How can one small protein cover a patch of water-avoiding side chains while also satisfying the charged groups around it and the backbone of a neighbouring strand? That is the problem posed by this site on a peptidase S9 prolyl oligopeptidase catalytic domain-containing protein from Alteromonadales. Every structure here is a prediction, and every binding outcome is inferred from those structures without any measurement.

The target sequence, possibly one domain of the protein: MYVVGASYGGYAAAMAAVKTPDLFRCAVSFAGVSDLRNIVFKSRYYTNKKFVEHQMGKDVDNLIARSPFYQAKRINIPMLLLHGASDTVVNVRQSQRFYQKLLDLNKPVEYIELADGDHYLSIQRNRHKAFTAIDEFFKQHLVSPK

The starting design, a 66-residue minibinder: SEEEEKLRKLAKELMKEAKKEEKELKKYLEKFEKKMKDDDDDDDDAKELASFIGAFFFSVLAIIPP

Structure prediction before any mutation:
């Protein structure tokens, strides 16, 4: 089986690779979140970091456990990551950091950053590039050893 | 074939579980938004997280059987 998703679906595809490594041959994440701790605790609410850690320490741990970035060692299937460079919903660093983490762990990963791209693939050349890359990525893994 | 049908059923069940997990994660993130509003600090952090939640959970997921 293969999994592909955008936004929450991108996060879910990465977590599928973490949780069920034997079930999926490869996974594709478009504009996904890899680090939920960074999403929640990167906001201006963090100006009281010591207070947040004291009051929300279990929530910090839970967000880490639910984030593919901190679970990347468990990923053993090929990953394709795609992200718009100008995404204002999910910052492109979510995929950039995840890509570098997987590279550092010697995991099979490809990354495509879409120039001027937003969260919604509004630019036609970016849509064409993204779907072409996804199609080629799936074709590569259809011929993989059993 | 029976094997293909079993994989289609599994993919459908995994999609159902993913939708359940999506709702649970959304509720969990909304907890932080509420805490930010209940603080006497600026609403801007709560508004930023609320905007993220709304856009992030407008999503696509496909589980493709062989």
């Amino acid at each position: 089986m293969y999994v592909v998703g955008a936004s929450y679906g991108g996060y879910a595809a990465a977590m599928a690779a973490v949780k069920t490594p034997d079930l999926f041959r490869c996974a594709v994440s478009f504009a996904g979140v890899s680090d939920l701790r960074n999403i929640v605790f990167k906001s201006r609410y963090y100006t009281n970091k010591k207070f947040v850690e004291h009051q929300m320490g279990k929530d910090v741990d839970n967000l880490i456990a639910r984030s593919p970035f901190y679970q990347a060692k468990r990923i053993n299937i090929p990953m394709l990551l795609l992200h718009g460079a100008s995404d204002t919903v999910v910052n492109v660093r979510q995929s950039q950091r995840f890509y570098q983490k997987l590279l550092d762990l010697n995991k099979p990963v490809e990354y495509i950053e879409l120039a001027d791209g937003d969260h919604y693939l509004s630019i036609q050349r970016n849509r064409h590039k993204a779907f072409t890359a996804i199609d080629e990525f799936f074709k590569q893994h259809l011929v993989s050893p059993k | 074939s029976e094997e293909e049908e079993k994989l289609r059923k599994l993919a459908k069940e995994l999609m159902k579980e993913a939708k359940k997990e999506e709702k649970e994660l959304k509720k969990y993130l909304e907890k932080f938004e509420k805490k930010m509003k209940d603080d006497d600090d600026d609403d801007d952090d709560a508004k930023e997280l609320a905007s993220f939640i709304g856009a992030f959970f407008f999503s696509v997921l496909a589980i493709i059987p062989p």

The binder meets the target with two helices, a loop and a strand near its C-terminus. Each step alters the working design, meaning the best so far, and changes carry forward only if they come out ahead in the prediction. All changes are in the binder.

Q: What happens with L25→T and F32→H, both in the first helix?

A: Predicted affinity is far lower. L25 lies against target Y8, Y11 and L36, whereas threonine reaches only Y8. Histidine keeps F32's contacts with target V40 and M56 but loses D59 and L63. Both changes put polar groups into largely nonpolar surroundings, a likely cost, though their shares cannot be separated.

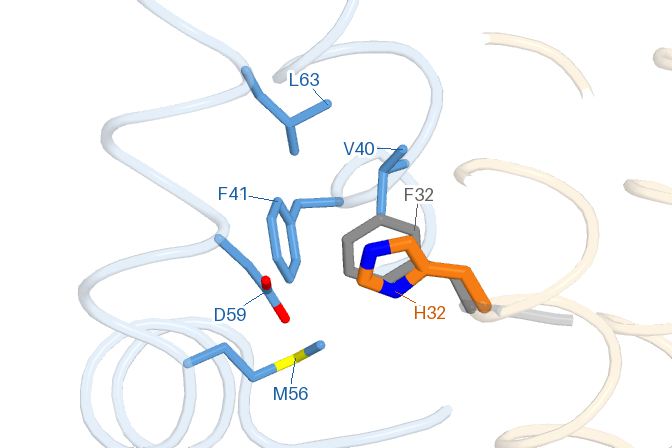
F32→H, with the old side chain gray, the new one orange, and target V40, F41, M56, D59 and L63 blue. These views use one predicted model apiece and draw its polar contacts as dashes; only those that persist from model to model count as bonds in the text.

Q: How does L25→I fare alongside A55→Y in the second helix?

A: The pair is predicted to impair binding. Isoleucine retains target Y11 and L36 but loses Y8, while tyrosine simply touches target V89, as alanine does. Binder E21 also switches its salt bridge from target K19 to R66. Isoleucine and threonine both branch close to the backbone, so leucine's shape may suit position 25 better.

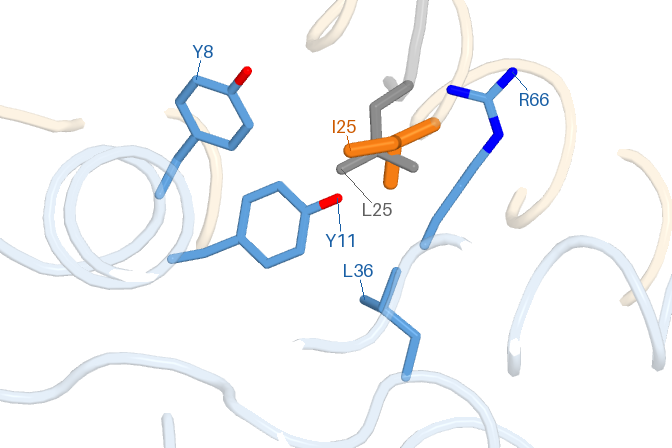
L25→I among target Y8, Y11, L36 and R66.

Q: What follows from A62→M in the strand and P66→N at the chain's end?

A: This variant comes out far behind in the prediction, with no reliable placement on the target. In the working design, A62 pairs backbone to backbone with target V4, and P66 rests on target M1. A long methionine might crowd the strand pairing, but there are no dependable new contacts to confirm that.

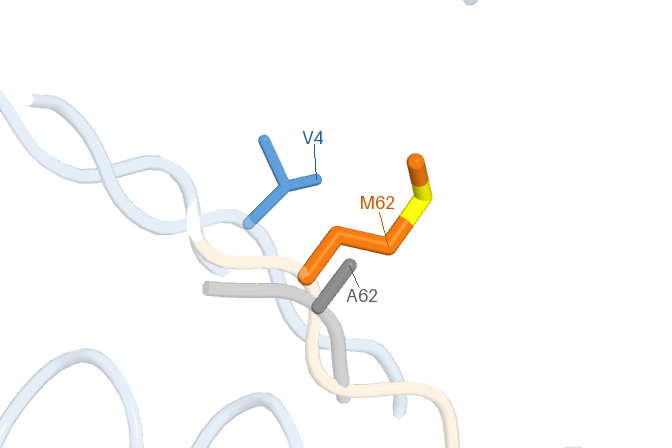
A62→M beside target V4.

Q: Suppose Y28→I in the first helix accompanies F56→D in the second. What then?

A: Predicted affinity falls sharply. Y28 hydrogen-bonds to target D59 and N62 and leans on N62 and L63, while isoleucine touches R66 instead. F56 nestles among target S7, Y8, V33 and V90, its backbone hydrogen-bonding to S7 and Y8. Aspartate holds none of these steadily, plausibly because a small charged group is a poor substitute for a buried ring.

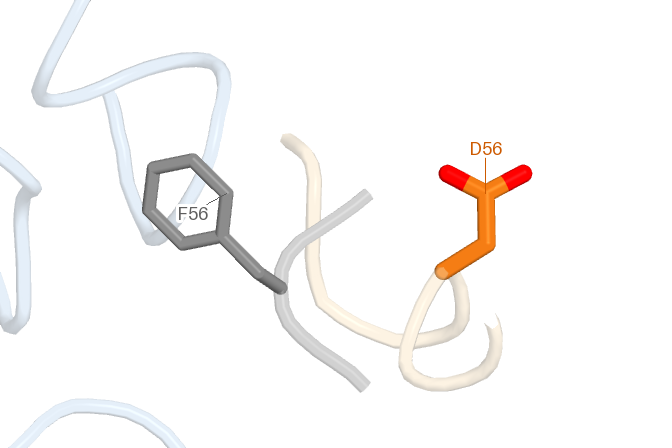
F56→D, with the old binder laid onto the new pose and no target residue near enough to draw.

Q: What do E22→N and M36→R do in the first helix?

A: They are predicted to impair binding severely, and the complex cannot be modelled with confidence. E22 originally lies against target Y8 and hydrogen-bonds to it through the backbone, while M36 touches target Y45. Either the shorter reach of asparagine or the added charge of arginine could be responsible.

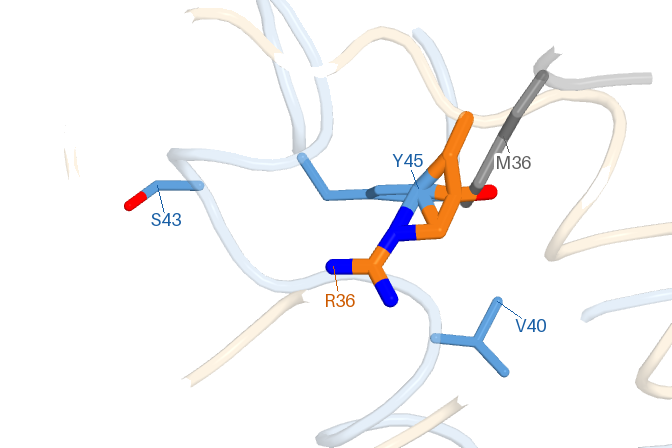
M36→R near target V40, S43 and Y45.

Q: How do the adjacent changes E21→D and E22→Y turn out?

A: Predicted affinity is much lower, and the binder's position is uncertain. Aspartate keeps the negative charge that E21 offers target K19, but may be too short for that salt bridge. Tyrosine adds bulk where E22 meets target Y8, another possible source of trouble.

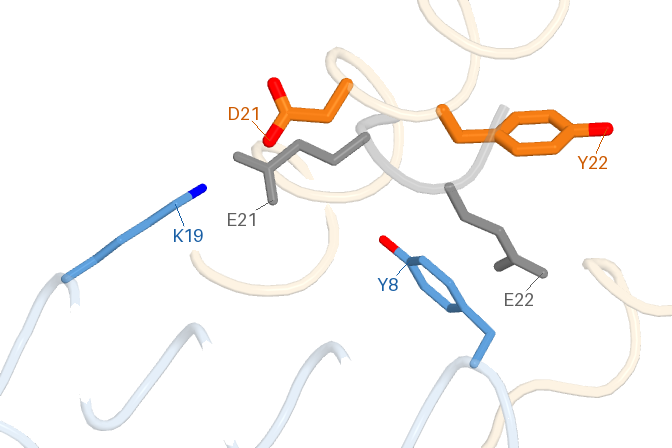
E21→D and E22→Y near target Y8 and K19, with the variant laid onto the earlier design's pose.

Q: What is the effect of L29→M, in the first helix, together with F56→D?

A: The design falls far behind in the prediction, without a trustworthy bound structure. L29 only grazes target V40 and L63, whereas F56 is deeply engaged around target S7 and Y8. A second large setback involving F56→D points toward the lost ring, although neither step tests it alone.

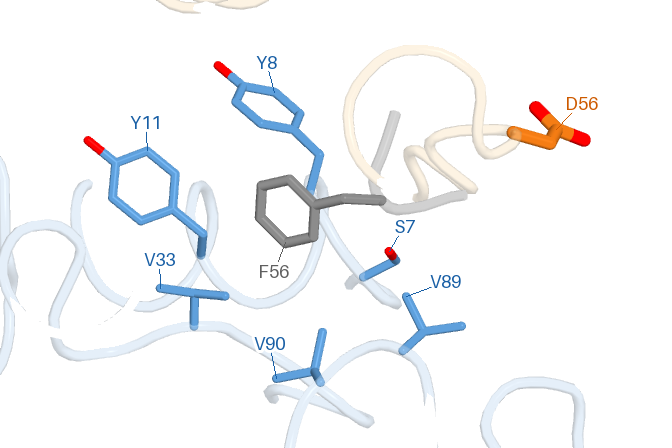
F56→D among target S7, Y8, Y11, V33, V89 and V90, with the variant laid onto the earlier design's pose.

Q: And if the first helix takes E21→Y and K31→Y?

A: Binding is predicted to be greatly impaired, and no convincing arrangement emerges. In the working design, E21 pairs with target K19 and K31 with target D59. Tyrosine can hydrogen-bond but is uncharged, so the loss of these salt bridges is a reasonable explanation.

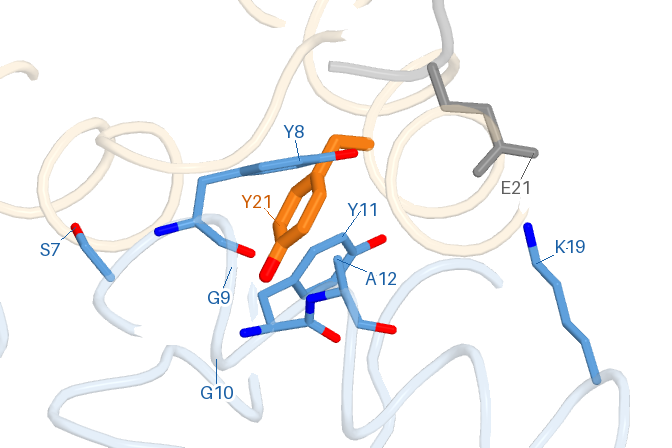
E21→Y near target Y8, Y11 and K19, with the variant laid onto the earlier design's pose.

Q: Where do K31→F and F56→L leave the design?

A: They leave it far behind in the prediction, with its placement unresolved. Phenylalanine cannot reproduce K31's salt bridge to target D59. Leucine keeps position 56 nonpolar but lacks the broad, flat ring that meets target Y8, V33 and V90. Nonpolar character alone may be insufficient there, though the lost charge confounds the comparison.

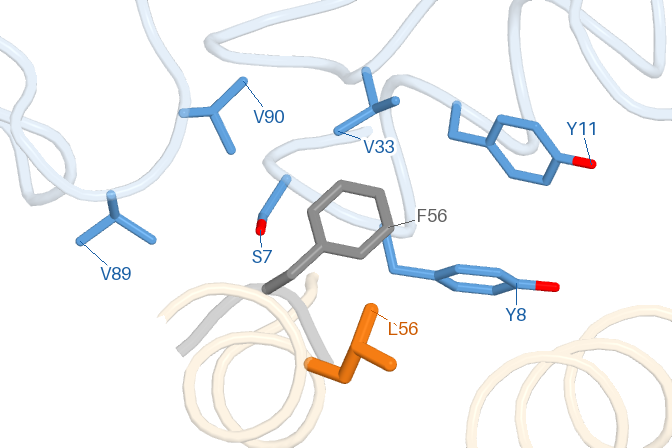
F56→L among target S7, Y8, Y11, V33, V89 and V90.

Q: What comes of F32→L with S59→D, in the loop before the strand?

A: Predicted affinity is lower. Leucine preserves F32's contacts with target V40, M56, D59 and L63. The new aspartate exchanges serine's packing against target S7 and Y8 for a hydrogen bond to the backbone of target G9, and binder F56 loses target V90. That bond may not repay the cost of a partly buried charge or a smaller side chain at 32.

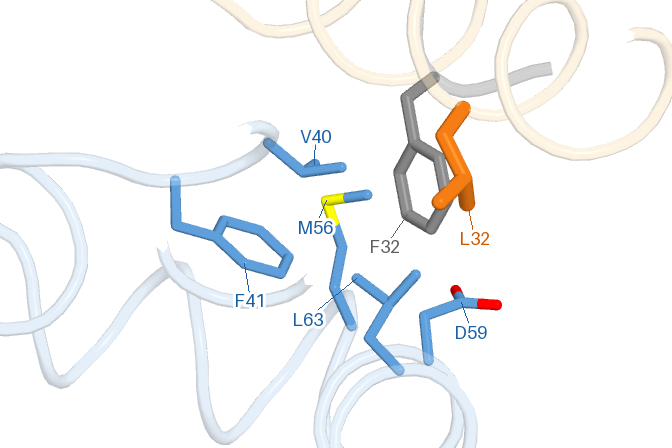
F32→L against target V40, F41, M56, D59 and L63.

Q: How does the design respond to L10→F, early in the first helix, and F56→H?

A: A large drop in affinity is predicted, and the bound geometry is unreliable. L10 sits against target M1 and L23, where phenylalanine would need more room. Histidine offers a smaller, more polar ring to F56's site by target V33 and V90. Each replacement of F56 so far accompanies a large loss, which suggests that phenylalanine fits particularly well.

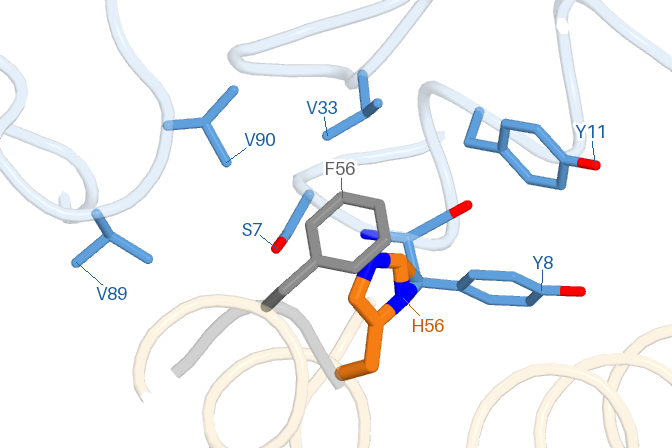
F56→H among target S7, Y8, Y11, V33, V89 and V90.

Q: What about D42→N, between the helices, and I63→V in the strand?

A: Together they are predicted to impair binding. Position 42 has no lasting target contact in either form, and valine still touches target F24, as isoleucine does. Elsewhere, binder K35 and M36 lose packing against target M56 and Y45, respectively, while binder L14 gains target L23. The contacts offer no clear cause.

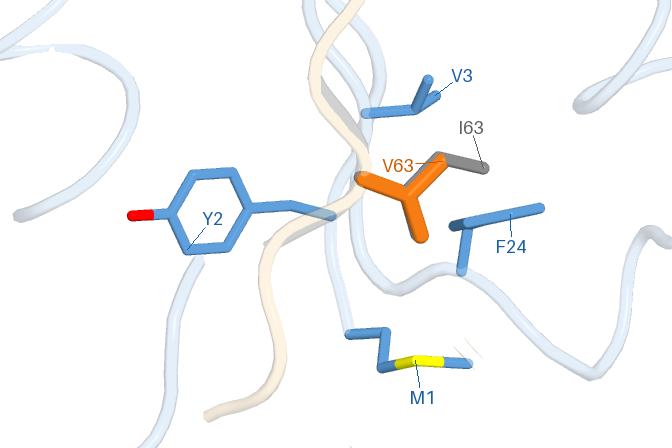
I63→V beside target M1, Y2, V3 and F24.

Q: What results from D45→K and F57→V in the second helix?

A: This pair comes out behind in the prediction. D45 lies against target R44 and Y45, whereas lysine meets F41 and K42. Valine loses F57's contact with target Y8. Despite fresh contacts elsewhere, removing a ring and putting positive charge near the target's basic residues may both be costly.

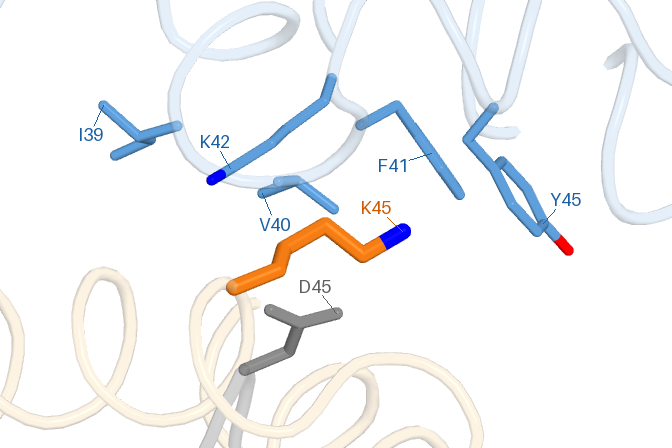
D45→K near target I39, V40, F41, K42 and Y45, with the old binder laid onto the new pose.

Q: How do E21→R and F32→I compare with the working design?

A: Predicted affinity is far lower, with no dependable model of the complex. Arginine reverses the charge facing target K19, so attraction could become repulsion. Isoleucine may also fill the space between target V40, M56 and L63 less well than F32 does.

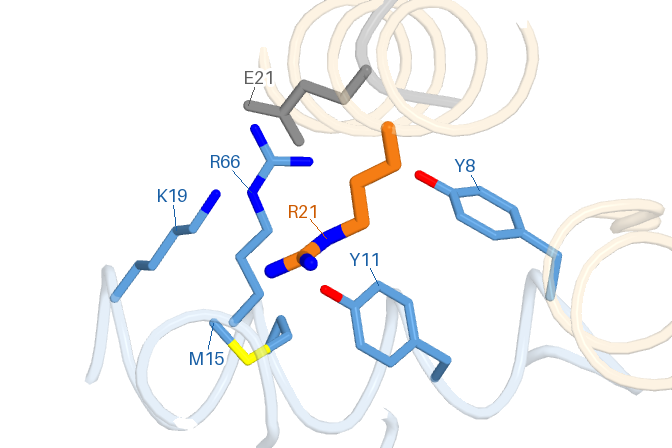
E21→R near target Y8, Y11, M15, K19 and R66, with the variant laid onto the earlier design's pose.

Q: What happens with D45→Y and, in the strand, I64→W?

A: The changes are predicted to impair binding. The new tyrosine keeps target R44 but loses target Y45, as does binder M36. Tryptophan preserves I64's packing and backbone hydrogen bond with target Y2 without finding another partner. Reduced contact around target Y45 may contribute, but is not a clear explanation.

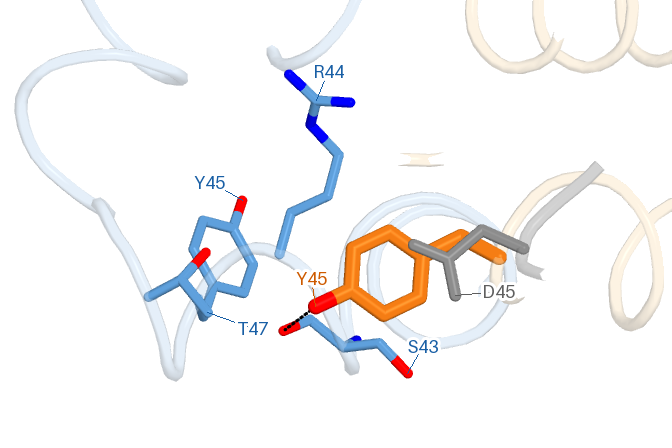
Binder D45→Y near target S43, R44, Y45 and T47.

Q: What is the outcome of Y28→L with S59→G?

A: Predicted affinity is about unchanged, so the starting sequence remains the working design. Leucine gives up tyrosine's hydrogen bonds but fits against target D59, N62 and L63, and binder E24 gains a salt bridge to target R66. Glycine only brushes target S7 and Y8, where serine packs. Gains and losses may cancel, or both changes may matter little.

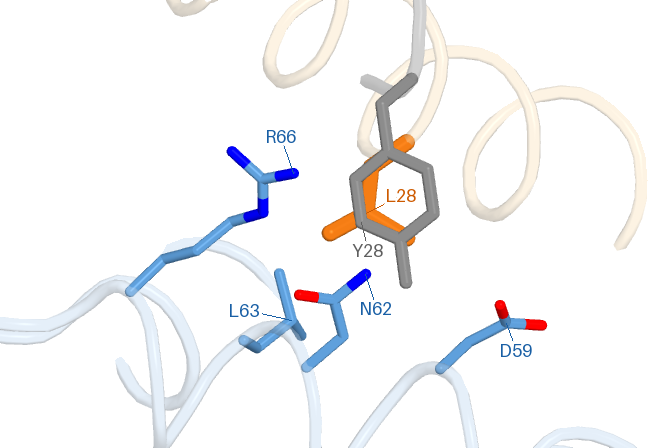
Y28→L beside target D59, N62, L63 and R66.

Q: How does F58→K, in the loop before the strand, fare with P66→N?

A: The pair is predicted to improve binding, and both changes enter the working design. Position 58 only skims target S7 before and after. Asparagine has just a light touch on target M1 and Y2, replacing proline's packing on M1, which binder I63 now reaches.

These contacts do not readily explain the gain. Lysine may suit a position that buries little against the target. P66→N also appears in the earlier setback with A62→M, which makes the methionine the likelier culprit there.

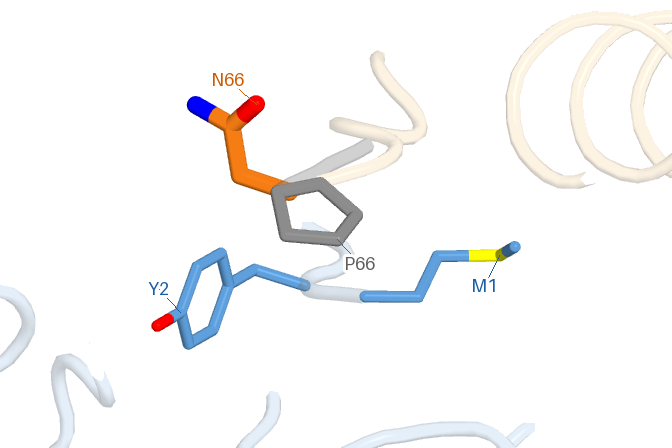
P66→N beside target M1 and Y2.

Q: What happens when this working design takes Y28→L and, in the strand, V60→W?

A: It comes out ahead in the prediction, and both changes are carried forward. Tryptophan keeps V60's backbone hydrogen bond with target A6 and adds packing along target V4, G5 and A6, whose small side chains plausibly leave room for a broad ring. Leucine again trades hydrogen bonds for packing around target D59, N62 and L63. Binder E24 pairs with target R66, and binder F32 gains target F41.

Since Y28→L with S59→G makes little difference, tryptophan is a plausible source of the gain, but no variant isolates it.

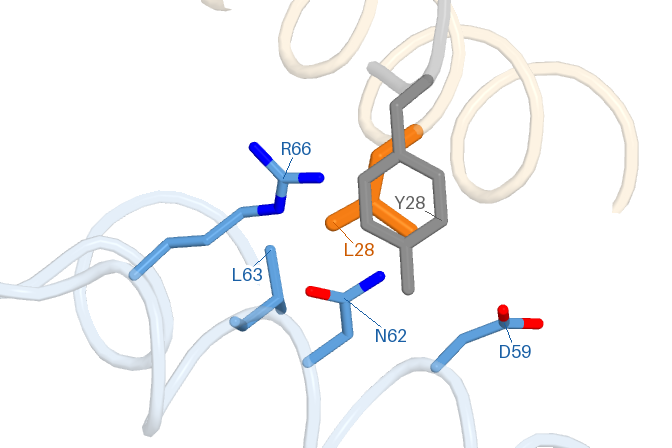
Y28→L among target D59, N62, L63 and R66.

Q: What do E22→Q and M36→Y do?

A: Predicted affinity stays roughly level, and neither change is kept. Glutamine preserves E22's packing and backbone hydrogen bond with target Y8, suggesting that length and shape matter more than charge here. Tyrosine retains the contact M36 now makes with target V40, adds a hydrogen bond to that residue's backbone, and reaches target V52. Extra contacts do not necessarily raise predicted affinity.

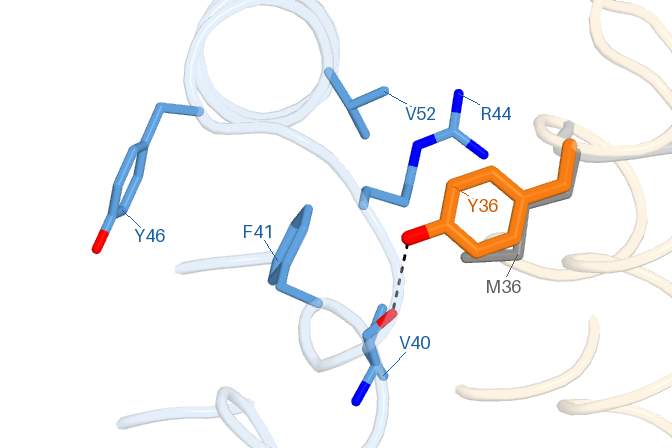
M36→Y near target V40, F41, R44, Y46 and V52.

The best design overall carries Y28→L, F58→K, V60→W and P66→N. Its predicted affinity is far higher than that of the start, and its interface is modelled with confidence.

Its sequence: SEEEEKLRKLAKELMKEAKKEEKELKKLLEKFEKKMKDDDDDDDDAKELASFIGAFFKSWLAIIPN

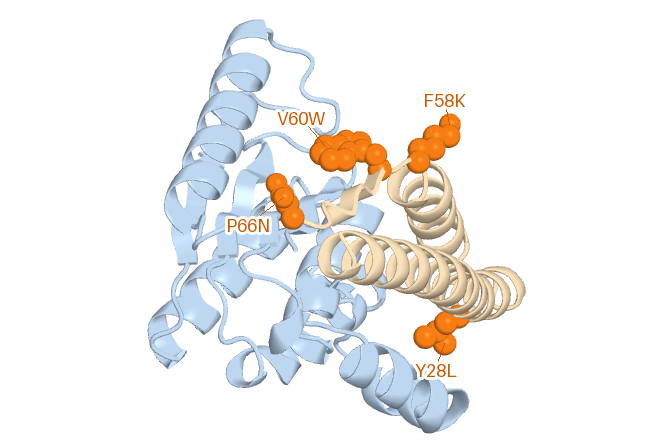
The whole final complex, with the target pale blue, the binder pale orange, and side chains that differ from the start as orange spheres.

For this target, the predictions favor a nonpolar core edged by matching charges, although paired changes make each position's role an inference. The core uses binder F56 against target Y8, V33 and V90, binder L25 against target Y8, Y11 and L36, and binder F32 against target V40, M56 and L63. Binder F57 adds cover over target Y8, and leucine serves at 28 without tyrosine's hydrogen bonds. Around the edge, binder E21, E24 and K31 complement target K19, R66 and D59, respectively.

The predictions also favor a strand paired with the backbone of target Y2, V4 and A6, carrying a broad ring at 60, a small residue at 62, and isoleucines at 63 and 64. Polar side chains suit binder positions 58 and 66, while glutamine at 22 and tyrosine at 36 are tolerated together. The changes to avoid are those that shrink or add polarity to the core, replace leucine's shape at 25, shorten or remove the acid at 21, remove the positive charge at 31, or add bulk at 62.